Designing a nanobody against the putative mRNA interferase YoeB

The starting design is a nanobody that sits against bacterial YoeB, a putative mRNA interferase, using all three CDR loops and a hydrophobic patch of its framework. All structures and binding outcomes described here come from computational predictions of the interface, and none has been checked by experiment.

Target sequence: MKIVFNERAWQEYMFWVSNDKMIVKKINELIKDIIKDPYSGIGKPEKLKYDKKDLYSRRINLEHRLVYHIENNNLIITSCKYHYNKE

Starting nanobody: QVQLVESGGGLVQAGGSLRLSCAASGRTDNILFMGWFRQAPGKEREFVAVVSWDTGSTDYAHSVKGRFTISRDNAKNTVYLQMNSLKPEDTAVYYCAVLAQGGDVGLDAYWGQGTQVTVSS

Folding the sequences together gives this model.
């Protein structure tokens, strides 16, 4: 399964590389777990209700979420800083 | 397992131009993104520009849009940063950055050594 970052996710990931390596480590753990099973595992997987794409989230910490979807056997990371709107 | 060699930094007057290069070697078959960050004295390292290795899609920090252009040469595993209309606030150490997919290890980030860009008024 190939990993694809959109532009927002790449910027946010590299922000974490420069500012908080513990968050990078957590993101990497979540991505490895998603590759094994995209829909269950660590970080409290949650399907996002307000988007017609099958977007999922995993918890990085209290404040931040990893948001992703699967498309054509690609893991597409869409963001990894802040959290999505719950509504 | 990725080595980055940067070049092209230097001293330039305001309004001038510089072109930075960054060549990647080693395990280059798993690169996802290459790009540039910069760090001015007393400030945090900040995003400048990025290119997606597979698609060639690019993005820029707002402060450099229209003045800087990132490009790639996949055959040489090299990215370039053309910096035009340089301002004193562009003075910083510029770092090449690579995000690669490790085998079973996950994602790995690599930084170059940095190249100094100094813009005098």
């Amino acid at each position: 399964m190939k990993i694809v970052f959109n532009e927002r996710a790449w910027q946010e990931y590299m922000f974490w590389v420069s500012n908080d390596k513990m968050i990078v480590k957590k993101i990497n753990e979540l991505i490895k777990d998603i590759i094994k099973d995209p829909y269950s595992g660590i970080g409290k997987p949650e399907k996002l209700k307000y988007d017609k794409k099958d977007l999922y989230s995993r918890r990085i910490n209290l404040e931040h979420r990893l948001v992703y979807h699967i498309e054509n056997n690609n893991l597409i990371i869409t963001s990894c800083k802040y959290h999505y709107n719950k509504e | 397992q990725v080595q980055l060699v940067e070049s092209g930094g230097g001293l330039v007057q305001a309004g001038g131009s510089l072109r930075l290069s960054c060549a990647a070697s080693g395990r280059t078959d798993n690169i996802l993104f290459m790009g540039w960050f910069r760090q001015a004295p007393g400030k945090e390292r900040e995003f400048v520009a990025v290119v997606s290795w597979d698609t060639g899609s690019t993005d820029y920090a707002h402060s450099v849009k229209g003045r800087f252009t990132i490009s790639r040469d996949n055959a040489k595993n090299t990215v370039y940063l053309q910096m035009n209309s340089l301002k004193p606030e562009d003075t910083a150490v510029y770092y090449c950055a690579v995000l690669a997919q490790g085998g079973d290890v996950g994602l790995d980030a690599y930084w170059g050594q940095g190249t100094q860009v100094t813009v005098s008024s």

Residues are numbered sequentially along each chain, not by an antibody scheme. The nanobody's Phe33, Phe37, Phe47, Val50 and Leu99 gather around Trp10 on a target helix, while its Ala109 and Trp111 cover the target's Met14 and Val17. In CDR3, Gln101 rests on the target's Ile3, and Leu107 on the target's Phe5 and Tyr13. CDR2 forms a polar edge, with Asp54 paired to the target's Lys2 and Asp59 near the like charge of the target's Glu7.

The first candidate carries A100V in CDR3, and its predicted affinity exceeds that of the starting design. Neither alanine nor valine makes lasting contact with the target, so the contacts do not explain the gain, although a branched side chain might steady the loop. This candidate becomes the current lead.

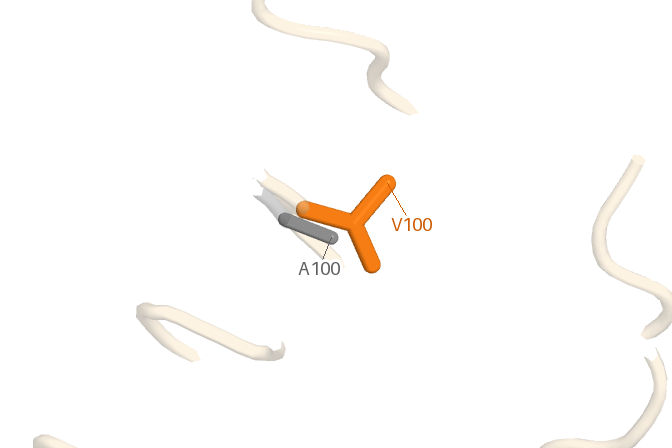
Close-up of A100V, with the old side chain in gray and the new one in orange; target residues, otherwise blue, are too distant to be drawn. Dashes in these pictures mark polar contacts in a single prediction; the discussion ignores those that don't recur across predictions.

When D59E is modeled in CDR2, the complex is about as stable as before. Both acids lie against the target's Glu7, so the longer side chain still puts two negative charges together. Elsewhere, the nanobody's Trp111 loses contact with the target's Val17. The current lead keeps Asp59.

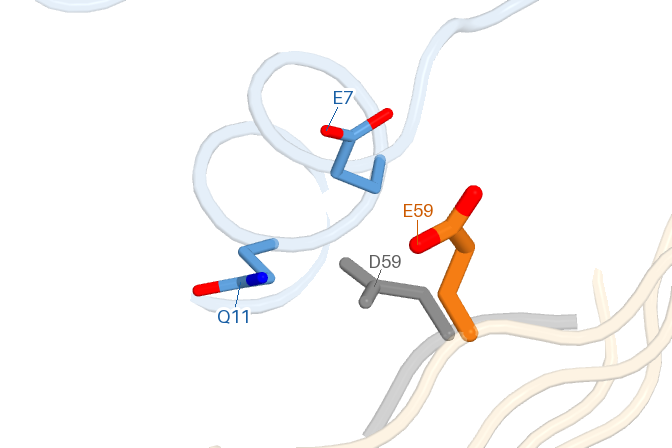
D59E beside the target's Glu7 and Gln11.

The combination of S52R, D59E and A109L is predicted to be favorable for binding. In CDR2, Ser52 has no regular partner, whereas Arg52 forms a salt bridge with the target's Glu7, hydrogen-bonds to its Phe5 backbone and lies against its Trp10. Glu59 hydrogen-bonds to that same tryptophan, though it remains near Glu7. In CDR3, Leu109 keeps alanine's contact with the target's Val17 but not with its Met14.

The whole nanobody also shifts: its Phe33 trades the target's Phe5 for Tyr13 and Met14, and its Phe37 trades the target's Trp10 for Val17. A positive charge plausibly suits this acidic spot, but no single replacement can be credited. All three pass into the current lead.

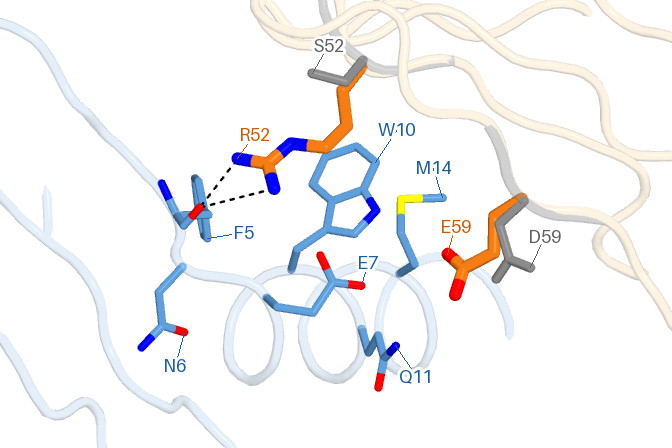
S52R and D59E, with the old binder laid onto the new pose, among target residues including Phe5, Glu7, Trp10 and Gln11.

For V105A in CDR3, the prediction amounts to a neutral change. Alanine settles against the target's Ile35, where valine has no consistent contact, but this small addition seems to count for little. The replacement is not kept.

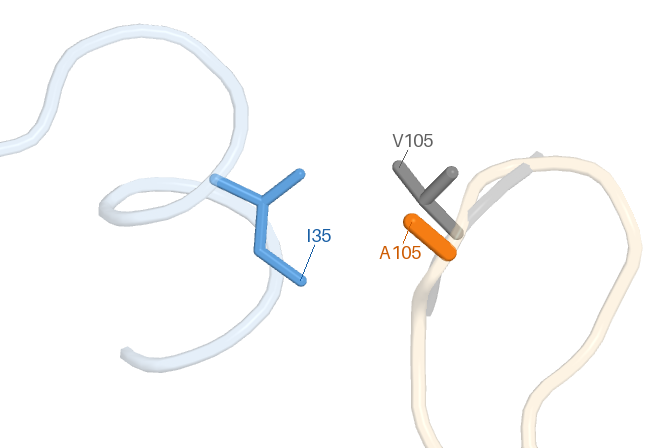
V105A with the target's Ile35.

The predicted affinity conferred by W53P, E59D and Q101V together falls far below that of the current lead. Val101 still touches the target's Ile3 but cannot make glutamine's hydrogen bonds to the target backbone at Met1 and Ile3. Asp59 loses the bond to the target's Trp10 and only grazes its Gln11. Position 53 has no steady contact either way, though proline could distort CDR2. Any of these may contribute, and none is retained.

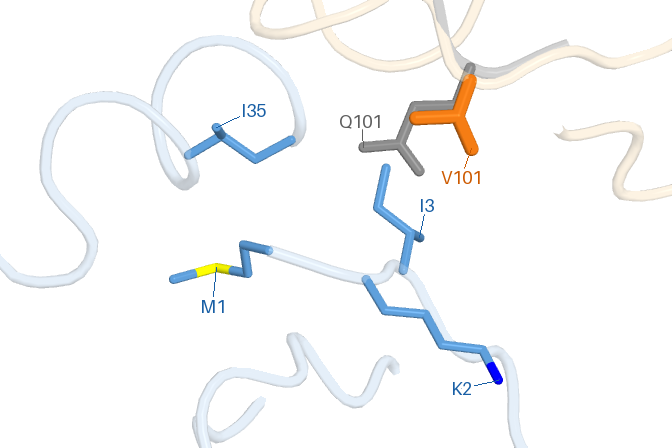
Q101V with the target's Met1, Lys2, Ile3 and Ile35.

Modeling L107S in CDR3 strongly destabilizes the complex. In the current lead, Leu107 nestles among the target's Ile3, Phe5, Asn28 and Ile31, a largely hydrophobic patch between strand and helix. With serine the nanobody cannot be placed reliably, so its new contacts are unknown. Loss of nonpolar packing is a likely cause, and leucine stays.

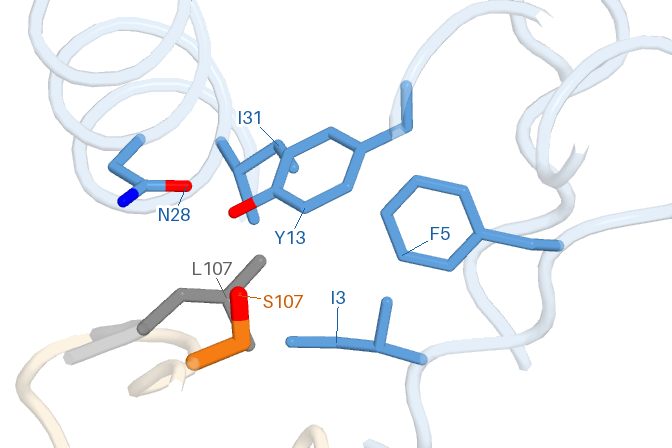
L107S with the target's Ile3, Phe5, Tyr13, Asn28 and Ile31.

L32V in CDR1 is computed to favor binding. Leu32 leans on the target's Ile3 and Phe5, while the shorter valine keeps no regular contact, and the neighboring Phe33 lets go of the target's Tyr13. These losses do not account for the gain, though relief of crowding is one possibility. Val32 joins the current lead.

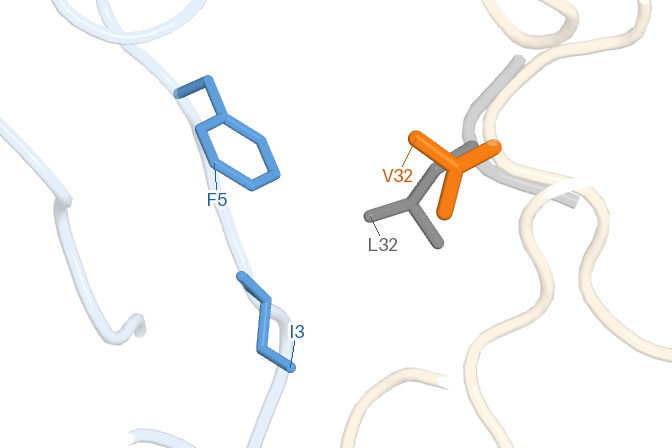
L32V near the target's Ile3 and Phe5.

L107S, now made alongside Val32, comes out as a large predicted setback. Leucine rests on the target's Ile3 and Phe5, whereas serine only brushes its Ile3, Asn28, Ile31 and Lys32. The nanobody's Val32 and Phe33 pick up contacts with the target's Phe5 and Tyr13, respectively, but these apparently cannot make up for a small polar side chain on a hydrophobic patch. The current lead stands.

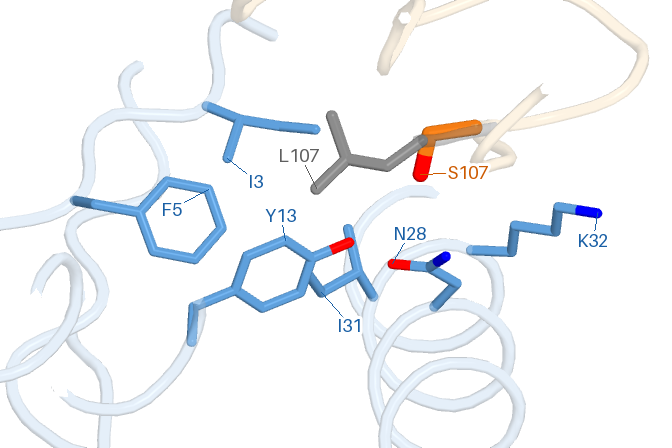
L107S among target residues including Ile3, Phe5, Asn28, Ile31 and Lys32.

With L107W, the expected affinity trails that of the current lead by a wide margin. Tryptophan keeps leucine's contacts with the target's Ile3 and Phe5 and also reaches its Asn28 and Ile31. However, the nanobody's Gln101 loses its hydrogen bond to the target's Ile3 backbone. The bulky ring may displace the loop, costing more than the extra packing returns. Leucine is retained.

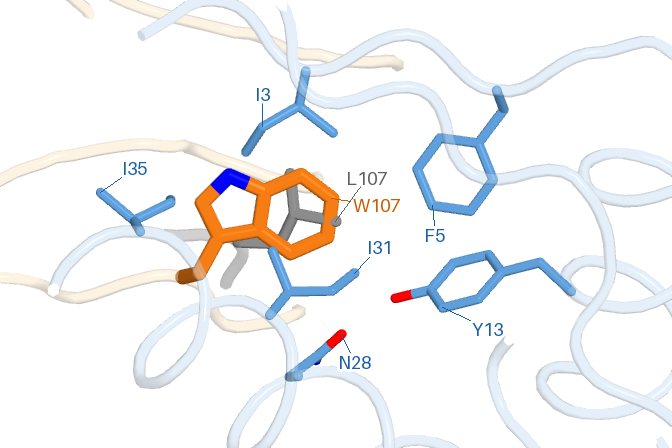
L107W among target residues including Ile3, Phe5, Asn28 and Ile31.

When D54E is modeled in CDR2, the complex is stabilized. In the current lead, Asp54 no longer holds the salt bridge to the target's Lys2 seen in the starting design, and Glu54 restores it. The additional methylene probably brings the same charge within easier reach of the lysine. Glu54 is carried forward.

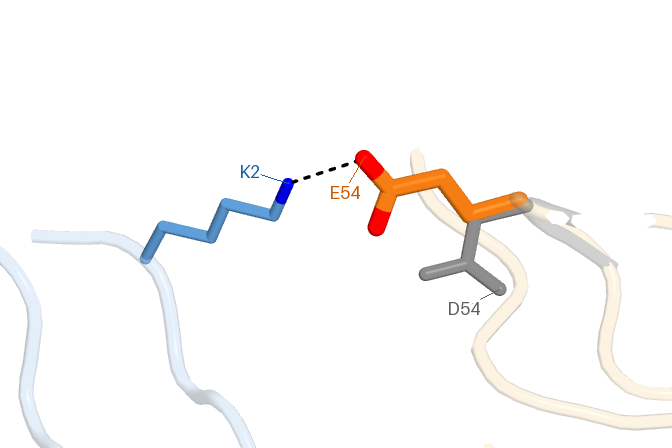
D54E with the target's Lys2.

Together, F33L, E59T and L107A are predicted to be highly unfavorable for binding. They remove the ring that covers the target's Trp10 and Met14, the acid that hydrogen-bonds to its Trp10 and Gln11, and the leucine on its Ile3, Phe5 and Asn28. No dependable arrangement of the complex emerges, and the damage cannot be divided among the replacements. The candidate is dropped.

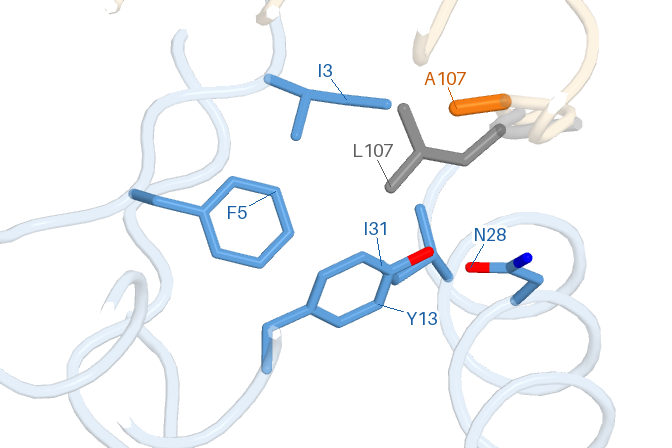
L107A with the target's Ile3, Phe5, Tyr13, Asn28 and Ile31.

The computed verdict on D104M in CDR3 is a neutral change. Aspartate only skims the target's Ile35, and methionine finds no lasting partner, which suggests a peripheral position. The adjacent Val105 gains contact with the target's Lys32 without evident benefit. Asp104 stays.

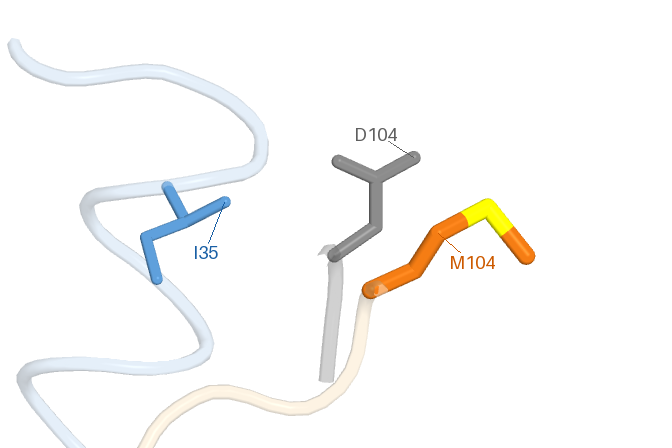
D104M near the target's Ile35.

The modeled affinity with R52S, E54D and E59D, which return CDR2 to its starting sequence, lags far behind that of the current lead. Ser52 still touches the target's Trp10 but has no salt bridge to its Glu7, and Asp59 loses the hydrogen bonds to the target's Trp10 and Gln11. Asp54 does pair with the target's Lys2 here, so positions 52 and 59 are the likelier sources of the loss, although neither is isolated. The current lead is unchanged.

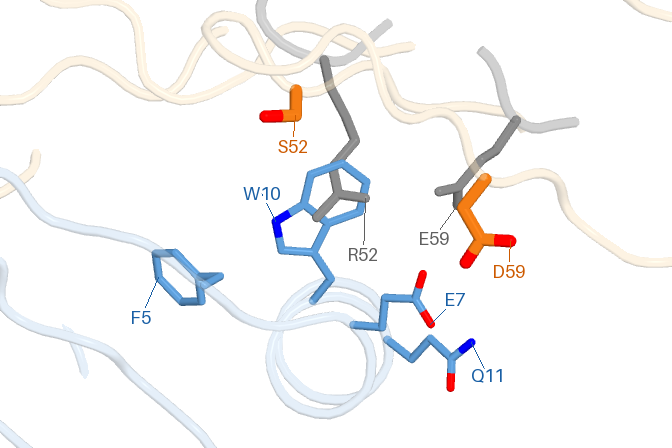
R52S and E59D with the target's Phe5, Glu7, Trp10 and Gln11.

Modeled with Q101N, the complex is destabilized. Asparagine offers the same amide as glutamine and still lies against the target's Ile3, but the hydrogen bonds to the target backbone at Met1 and Ile3 disappear. A side chain one carbon shorter apparently cannot span the gap. Gln101 is kept.

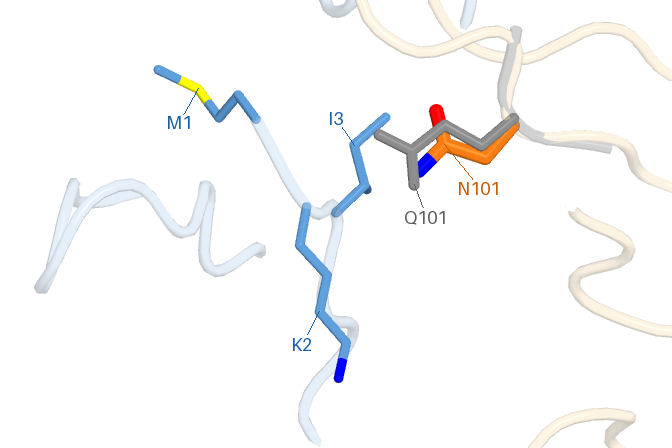
Q101N with the target's Met1, Lys2 and Ile3.

Combining E59D, Q101N and V105A is expected to be very unfavorable for binding. Asn101 again misses the target backbone, and Asp59 keeps the hydrogen bond to the target's Gln11 but not the one to its Trp10. Ala105, like valine, only grazes the target's Lys32. The drop is larger than with Q101N alone, and V105A was neutral earlier, which hints that the shorter acid adds to the cost. None of these is adopted.

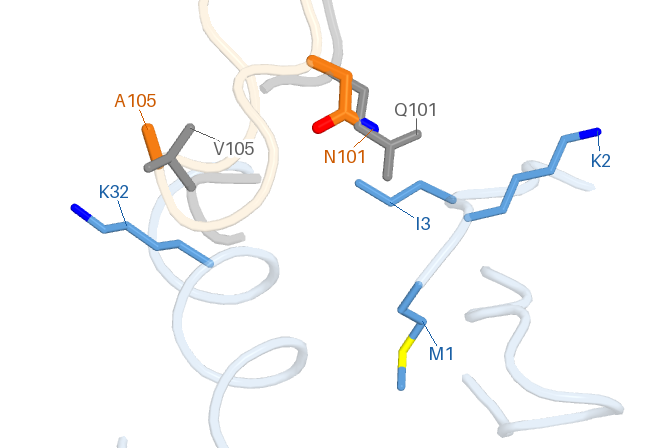
Q101N and V105A with the target's Met1, Lys2, Ile3 and Lys32.

D108K in CDR3 adds up to a neutral change in the prediction. Neither aspartate nor lysine engages the target steadily, which probably explains why even a charge reversal is tolerated. The current lead keeps Asp108.

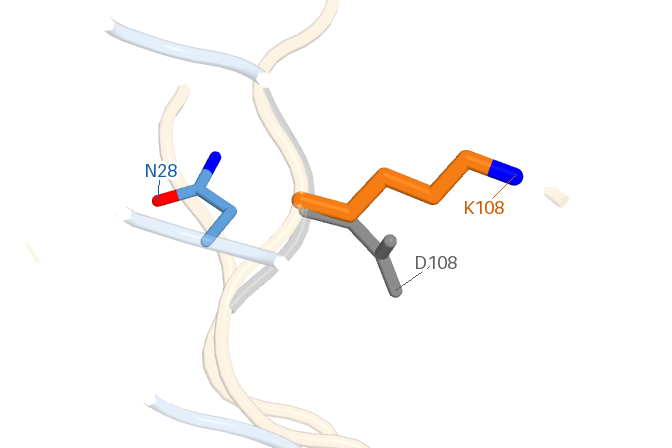
D108K with the target's Asn28.

The affinity predicted for F33Y in CDR1 is far lower than that of the current lead. Phenylalanine covers the target's Trp10 and Met14, while tyrosine holds only Trp10. The nanobody's Glu59 also loses its bond to that tryptophan and its Phe37 leaves the target's Ser18, although its Arg52 gains a bond to the target's Phe5 backbone. The added hydroxyl seems to fit poorly in this nonpolar cluster, and Phe33 stays.

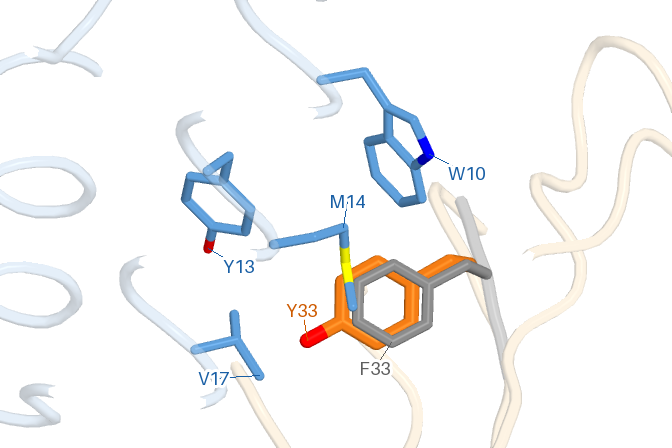
F33Y with the target's Trp10, Tyr13, Met14 and Val17.

When R52H is modeled, the complex is greatly destabilized. Histidine keeps neither arginine's salt bridge to the target's Glu7 nor its contact with the target's Trp10. The nanobody's Glu59 also loses its hydrogen bonds to the target's Trp10 and Gln11. This suggests that the long, charged arginine helps Glu59 sit beside a target acid, which would fit D59E being neutral with serine at position 52. Arg52 is retained.

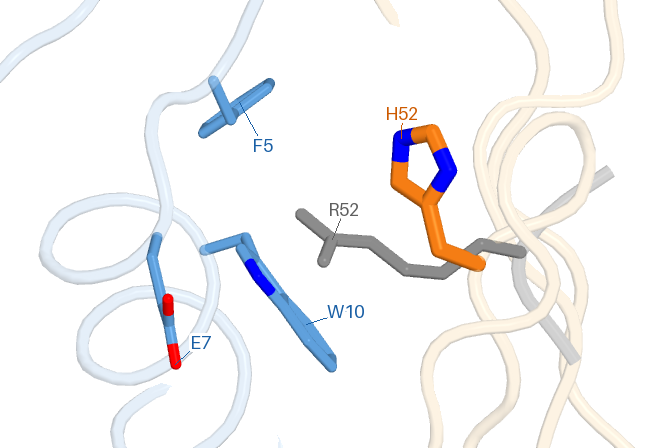
R52H with the target's Phe5, Glu7 and Trp10.

L99M in CDR3 is computed to be strongly unfavorable for binding. Both side chains rest against the target's Tyr13, so the contacts leave the result unexplained. Branched leucine may simply fit better than flexible methionine. The replacement is not kept.

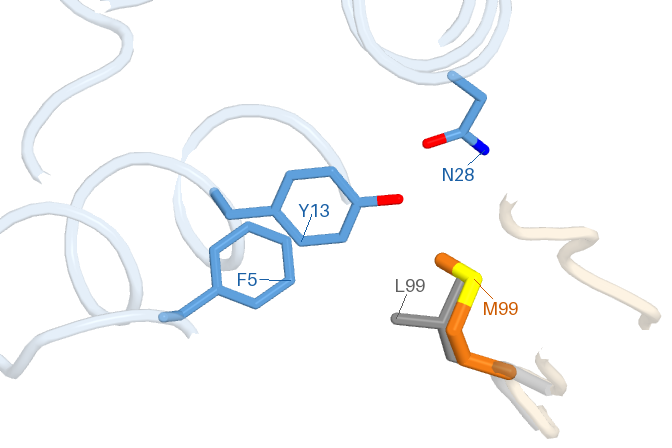
L99M with the target's Phe5, Tyr13 and Asn28.

The best design overall carries L32V, S52R, D54E, D59E, A100V and A109L. It is predicted to bind far better than the starting nanobody, and its interface is modeled with confidence.

Final nanobody: QVQLVESGGGLVQAGGSLRLSCAASGRTDNIVFMGWFRQAPGKEREFVAVVRWETGSTEYAHSVKGRFTISRDNAKNTVYLQMNSLKPEDTAVYYCAVLVQGGDVGLDLYWGQGTQVTVSS

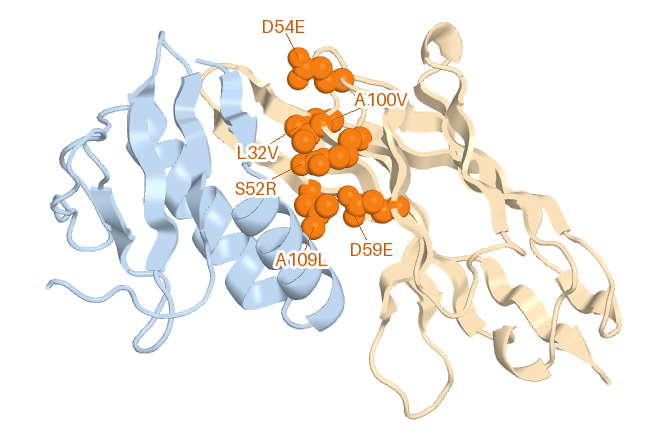
The whole final complex, with the target in pale blue, the nanobody in pale orange and the side chains that differ from the start as orange spheres.

The predictions favor a binder that covers the target's helical face, from Trp10 through Tyr13 and Met14 to Val17, with closely fitting nonpolar side chains. The nanobody does this with Phe33, Val50, Leu99 and Leu109, supported by Phe37, Phe47 and Trp111 of its framework. Its Leu107 covers the target's Ile3 and Phe5. Valine is preferred over the starting residues at nanobody positions 32 and 100, for reasons the contacts do not reveal, while the replacements tried singly at 104, 105 and 108 make little difference.

Around this core, the predictions favor long polar side chains on the nanobody: Arg52 for the target's Glu7, Glu54 for the target's Lys2, Gln101 for the target backbone at Met1 and Ile3, and Glu59, accompanied by Arg52, for the target's Trp10 and Gln11. They argue against shortening these side chains, against serine or tryptophan at position 107, and against even modest changes to the core such as F33Y and L99M.